User: The target is a bacterial enoyl-CoA hydratase/isomerase family protein.

Target sequence: MDKVAGKARGGGAEFVVAADMAFAAIGKAGLGQVEALMGIVPGGGATQYLTERVGRNRALEIVLGADLMDAETAERYGWVNRAVPADQLDEFVDRLAGNIAALPDGVVAAVKHAIVVRDHSDGLARENNAWAGLVFRPATAQLMGAGLAGGAQTRNGEQDLEGLFRSLAEQLNERL

Starting minibinder: SNLTKEDKELMAFQQMFKDKIVELKSQGKLYVLAIDNNDKSLKVSIVSFDKKNKITKETFEHKYS

Predicted structure:
């Protein structure tokens, strides 16, 4: 099941860590892995790939803190290669791509092979088991259902989906 | 309960992008991701290189409501 996402949530974060390299425009929106607010863990490999990029302590902060992170902080953590002013991002990437394209034949393939990709098979299995253990729990269904209903009812005036889920989680916990 | 129309459109956009990444990985291509996520739109550019270093640049944009 793909994640429920509003503006600037989750969507960039999963394929950021899947890319060979990633660059982000400095802006008002950010990157986040906020699935924990819905009672689940990231199910697209991010628990492994994010952790490889930023280290365990920062991955825990990102996933459990469940908040959006600006591009400059994402650069400092190693989540993206570089935060670039939005009006300079295309030029920067085009220059980098031009430099790569000018390399002699076979060099790109050789470098990509030598800079190895770690085997995450065991960790991805752990992620899948953790996700499966949470996704069908009544609390998860209640959070996802109430969050979707709340988002649908307040979409036009609501831009803080993370705050909405935190409020719903607090309400659920008070009933228990 | 149902997702909003905007949420469904953003999810479809994200799924299409994930599928593109899977395709590039299966071809063994080097690729570079440029993300501009702001309060008006999510713009993603993918720059990939074939075996002869020929550049392909594809830009995807989802405008927020």

Every structure and binding effect discussed here is predicted by computation rather than measured.

Mutating the binder from F to L at position 17 would impair recognition of the target. True?

Reply: Not true; recognition is predicted to improve. In the binder's helix, F17 rests against target F15, and the smaller leucine keeps that contact. The binder shifts, bringing its Q14, I35 and D39 against target G12, F15 and K28 respectively, while its K43 loses a salt bridge to target D90. Leucine may let the helix settle more comfortably than the rigid ring does. This variant becomes the baseline.

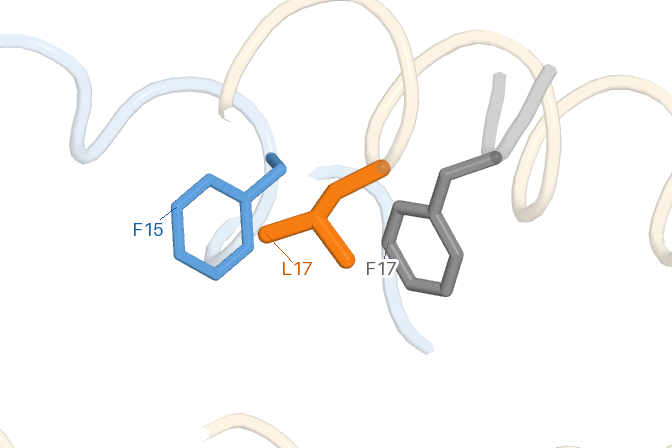
F to L at position 17 beside target F15, with the old side chain gray, the new one orange and target residues blue. These views use one predicted model apiece and draw its polar contacts as dashes; the text follows the consensus of the predictions, so the two can differ.

User: Assess whether N to K at position 2 damages binding.

Reply: It doesn't; predicted binding is stable. This loop residue only grazes the target, at M1 and Q142 as asparagine and at R9, Q142 and L143 as lysine. Binder D7 gains a salt bridge to target R9 without evident benefit, and the baseline stands.

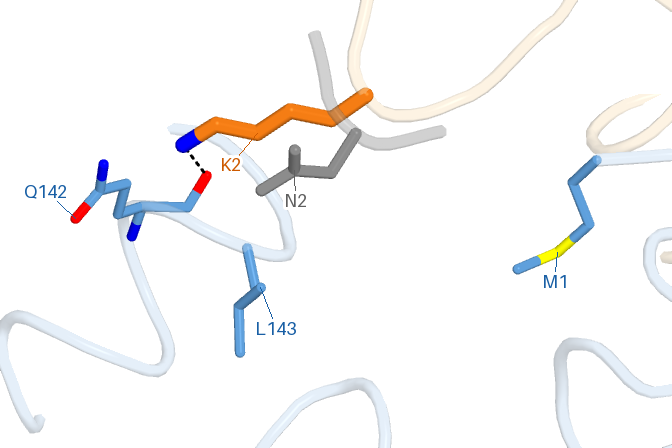
N to K at position 2, with target M1, Q142 and L143.

User: Does N to R at position 2 tend to improve or spoil binding?

Reply: It seems to do neither in the predictions. Arginine gives up asparagine's faint contacts and finds no lasting partner for its charge. N2 stays.

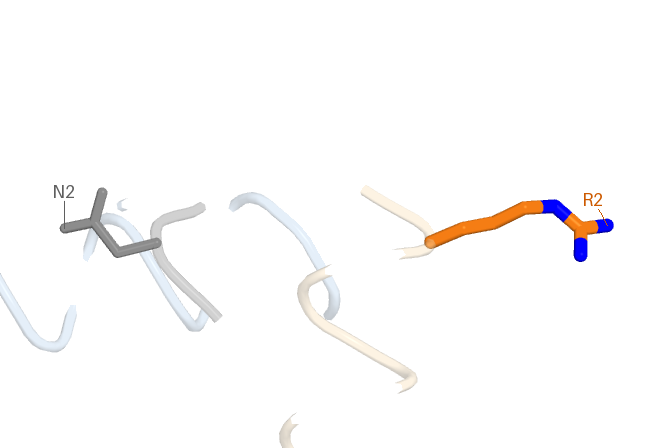
N to R at position 2, with the old binder overlaid on the new pose and no target residue near enough to draw.

User: Does A to W at position 34 weaken or strengthen binding?

Reply: It greatly weakens predicted binding. A34, on the binder's first strand, fits against target L89 and V93. Tryptophan also reaches target F23 and L96, but binder D39 leaves target K28, and binder K57 loses its salt bridge to target D94. The surroundings are hydrophobic, so the likely problem is too much bulk in a tight space. A34 stays.

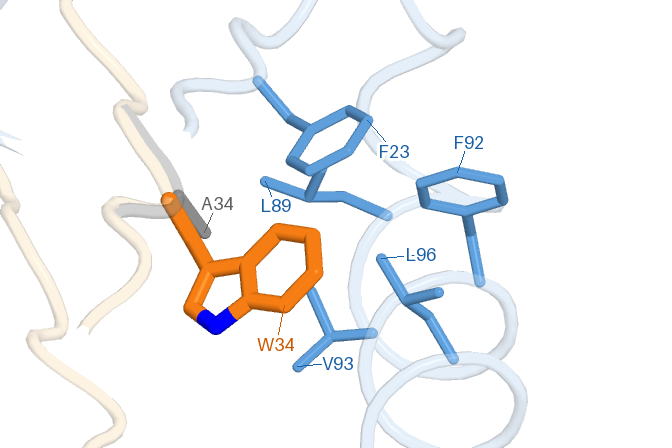
A to W at position 34, with target F23, L89, F92, V93 and L96.

User: Suppose someone changes L to V at position 17. Would that be an upgrade for binding?

Reply: No, the prediction is more of a wash. Valine still touches target F15, suggesting that either aliphatic side chain serves. As the pose shifts, salt bridges form to target R9 and D90, while binder I21 and A34 lose contact with target A18 and V93. The baseline keeps L17.

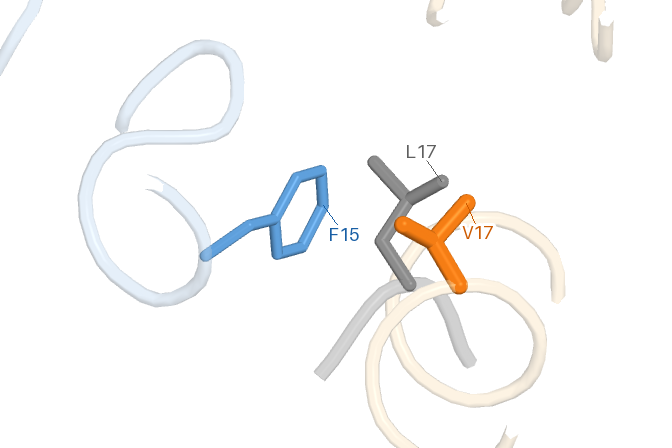
L to V at position 17, with target F15.

User: V to W at position 32 would impair recognition. True?

Reply: True, recognition is expected to be impaired. On the first strand, V32 lies against target M21 and F23. Tryptophan extends to target V93, L96 and A97 too, but neighboring binder L33 and A34 lose their contacts with target A22 and V93. The large ring probably disturbs the strand's fit, and V32 stays.

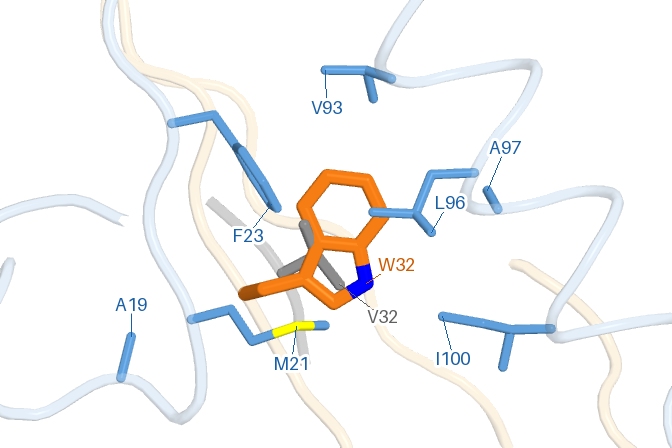
V to W at position 32, with target M21, F23, V93, L96 and A97.

User: Assess whether K to E at position 18 damages binding.

Reply: It doesn't; modelled binding is stable. Helix residue K18 forms a salt bridge with target E14, whereas glutamate puts a like charge nearby and leans on target F15. Tolerance of this reversal suggests the bridge contributes little, as is common for ion pairs exposed to water. The baseline keeps K18.

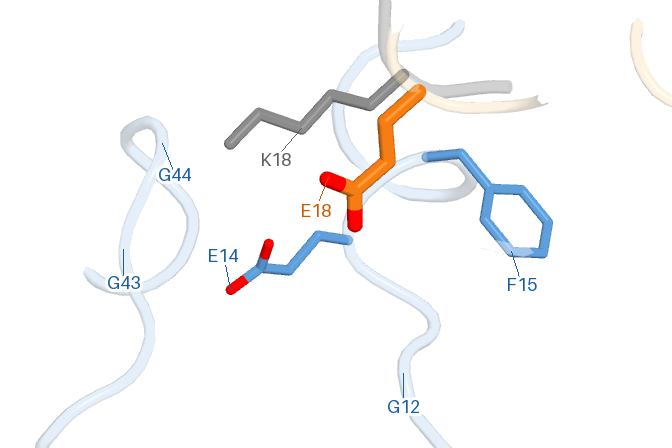
K to E at position 18, with target E14, F15, G43 and G44.

User: Is Q to E at position 14 likely to improve or spoil binding?

Reply: Neither, by the predictions. From the helix, Q14 touches target G12 and hydrogen-bonds to its backbone. With glutamate, the pose shifts and the bond moves to target G11. This glycine-rich loop appears to accept either polar partner. Q14 stays.

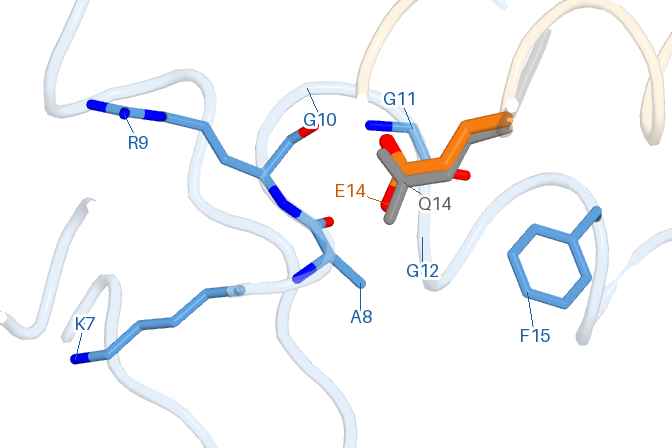
Q to E at position 14, with target G10, G11, G12 and F15.

User: Does K to R at position 5 weaken or strengthen binding?

Reply: Neither; computed binding is steady. The mutation preserves the charge at a helix position where neither side chain consistently reaches the target. The baseline is unchanged.

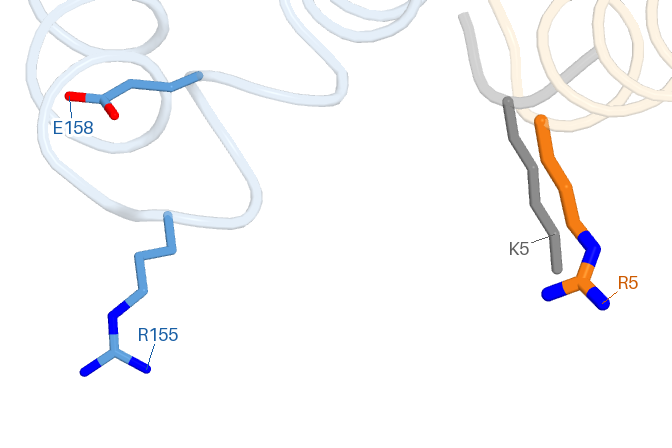
K to R at position 5, with target R155 and E158.

User: Suppose the mutation is N to W at position 53. Is that an upgrade?

Reply: No, a predicted downgrade. N53, on the third strand, touches target A101 and hydrogen-bonds to the backbone of target L103. Tryptophan contacts target A101 and V108 but loses that bond, and the salt bridge from binder D39 to target K28 also goes. The added nonpolar contact apparently cannot repay these losses. N53 stays.

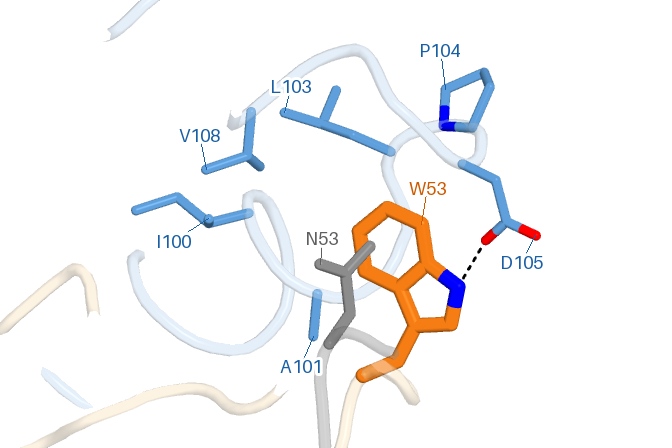
N to W at position 53, with target A101, L103 and V108.

User: F to I at position 49 would impair recognition. True?

Reply: Not true; modelled recognition improves. Both side chains reach from the second strand to A97 and I100 on a target helix. Elsewhere, binder D7, M11 and K18 gain contacts with target A8, M38 and F15. Compact isoleucine may cover the same patch while letting the rest of the binder sit closer. I49 joins L17 in the baseline.

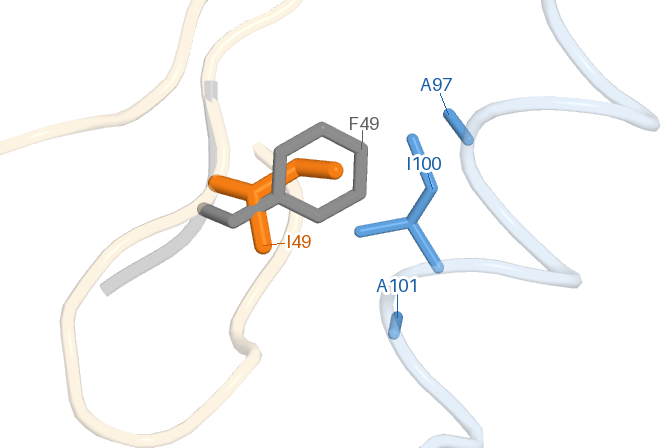
F to I at position 49, with target A97, I100 and A101.

User: Assess whether L to Y at position 33 damages binding.

Reply: It does; predicted binding suffers. L33, on the first strand, nestles among target F15, V16, A19 and A22. Tyrosine preserves the backbone hydrogen bonds to target M21 and F23 but loses V16, and binder D7 and M11 part from target A8 and M38. Its longer, polar-tipped ring probably suits this hydrophobic pocket poorly. L33 stays.

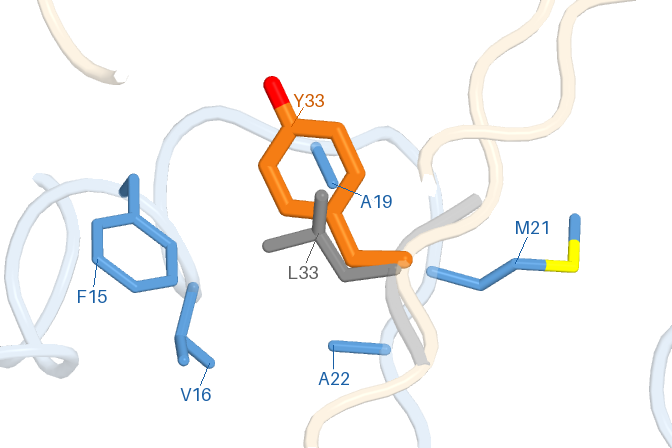
L to Y at position 33, with target F15, V16, A19, M21 and A22.

User: Tell me whether Y to V at position 31 tends to improve or spoil binding.

Reply: It tends to improve it in the predictions. Y31, on the first strand, hydrogen-bonds through its backbone to target D20. Valine retains those bonds and adds a backbone pairing with target M21. Binder K25 trades contact with target A18 for a salt bridge to D20, while binder K29 loses a hydrogen bond to target K112. Valine favors strand geometry, which may help the two backbones align. V31 enters the baseline.

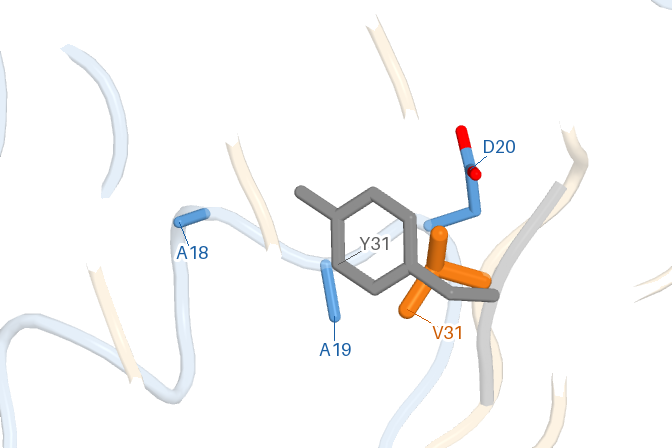
Y to V at position 31, with target A18, A19 and D20.

User: Does Q to H at position 15 weaken or strengthen binding?

Reply: Neither; binding is expected to hold steady. This helix position has no persistent target contact with either side chain, so there seems little to gain or lose. Q15 stays.

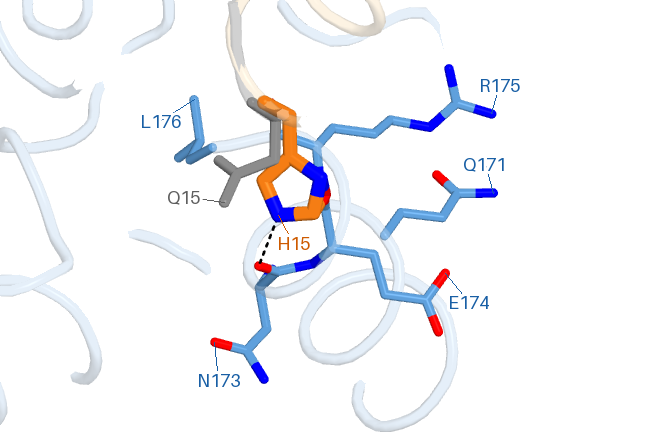
Q to H at position 15, with target Q171, E174 and R175.

User: Would swapping L to A at position 3 be an upgrade?

Reply: No, computed binding is about even. Shortening this loop residue removes its contact with target M38, which binder M11 also loses. That patch therefore looks dispensable, though the baseline keeps L3.

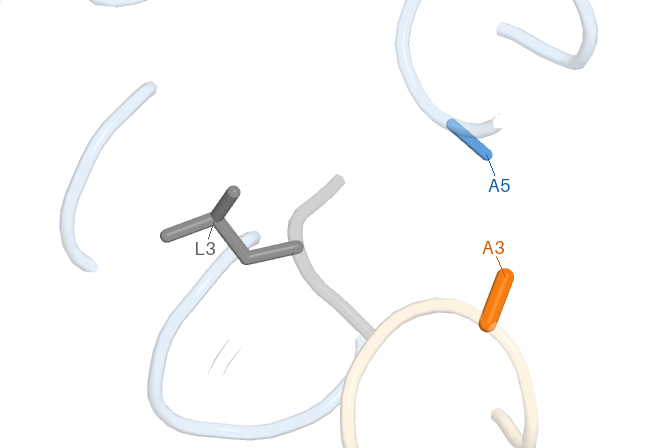
L to A at position 3, with target A5 and the old binder overlaid on the new pose.

User: I to F at position 35 would impair recognition. True?

Reply: Not true; predicted recognition stays steady. I35, on the first strand, touches target F15 and V16. Phenylalanine leaves F15, keeps V16 and reaches target F23, A24, L31 and V80, with the backbone bonds to F23 and A25 intact. There seems to be room for a ring here, but no net reward. I35 stays.

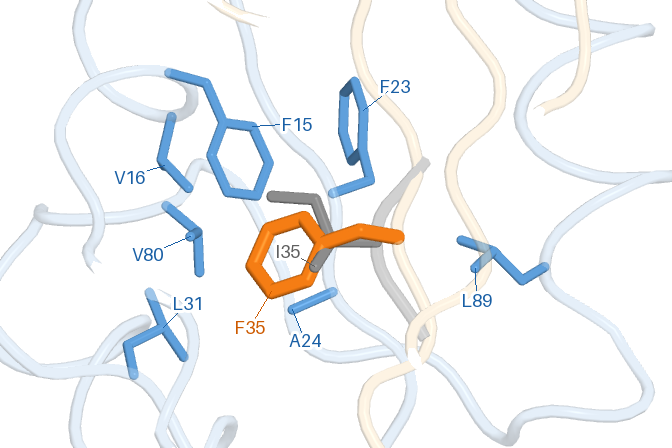
I to F at position 35, with target F15, V16, F23, A24, L31 and V80.

User: Assess whether Q to K at position 15 damages binding.

Reply: It doesn't; computed binding is stable. Where glutamine has no regular partner, lysine just brushes target E174, presumably too lightly for the opposite charges to matter. The baseline stands.

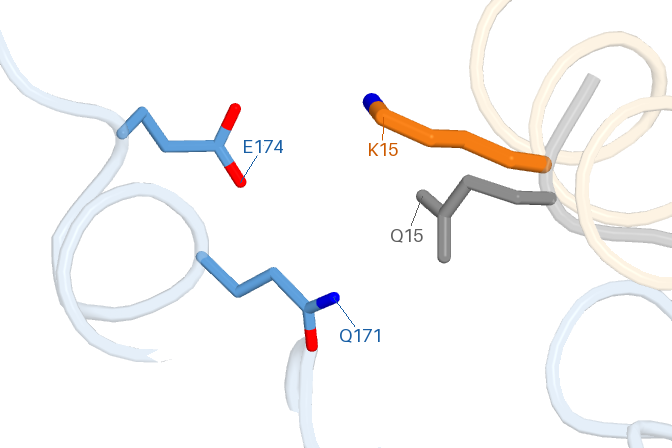
Q to K at position 15, with target Q171 and E174.

User: Does N to V at position 2 tend to improve or spoil binding?

Reply: It is predicted to do neither. In the current baseline, N2 rests on target A146, and valine lets that contact go. Together with lysine and arginine, this suggests a permissive loop position. N2 stays.

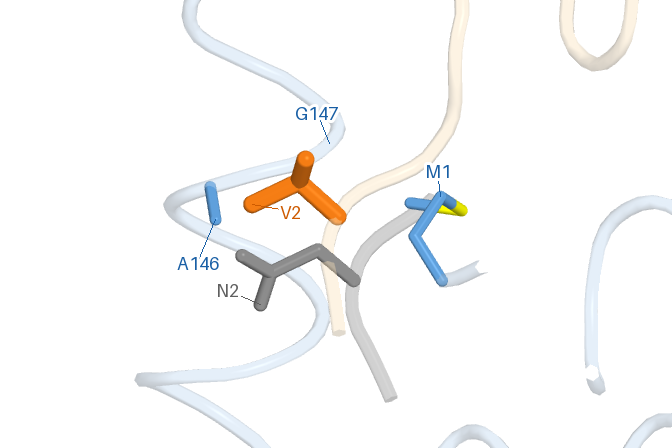
N to V at position 2, with target M1, A146 and G147.

User: Which design is best overall, and what does this target want from a binder?

Reply: The best combines F to L at position 17, F to I at position 49 and Y to V at position 31. It is predicted to bind far better than the start, with a confidently modelled interface.

Its sequence: SNLTKEDKELMAFQQMLKDKIVELKSQGKLVVLAIDNNDKSLKVSIVSIDKKNKITKETFEHKYS

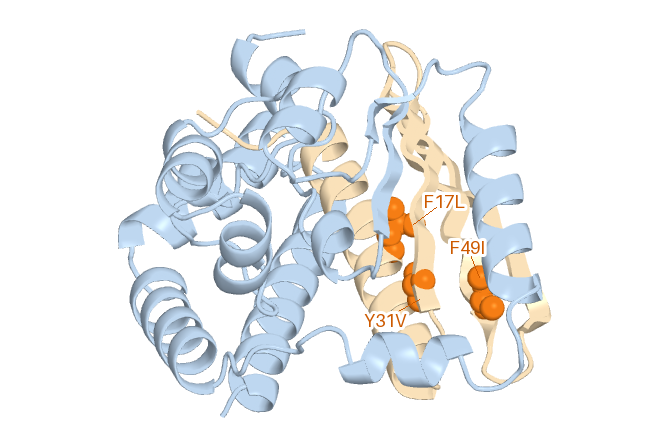
The whole final complex, with the target pale blue, the binder pale orange and side chains that differ from the start as orange spheres.

The predictions favor a binder strand, positions 31 to 35, whose backbone pairs with the target from D20 to A25. They prefer modest hydrophobic side chains along it: valine at 31 and 32, leucine at 33 and alanine at 34, with isoleucine or phenylalanine at 35. Around that strand, they favor leucine or valine at 17 against target F15, isoleucine at 49 against target A97 and I100, and asparagine at 53 bonding to the target backbone.

The mutations at binder positions 2, 3, 5, 14, 15 and 18 make little predicted difference. What the predictions disfavor is aromatic bulk at closely fitted sites: phenylalanine at 17 or 49, tyrosine at 31 or 33, and tryptophan at 32, 53 and especially 34, even where the larger residue touches more of the target.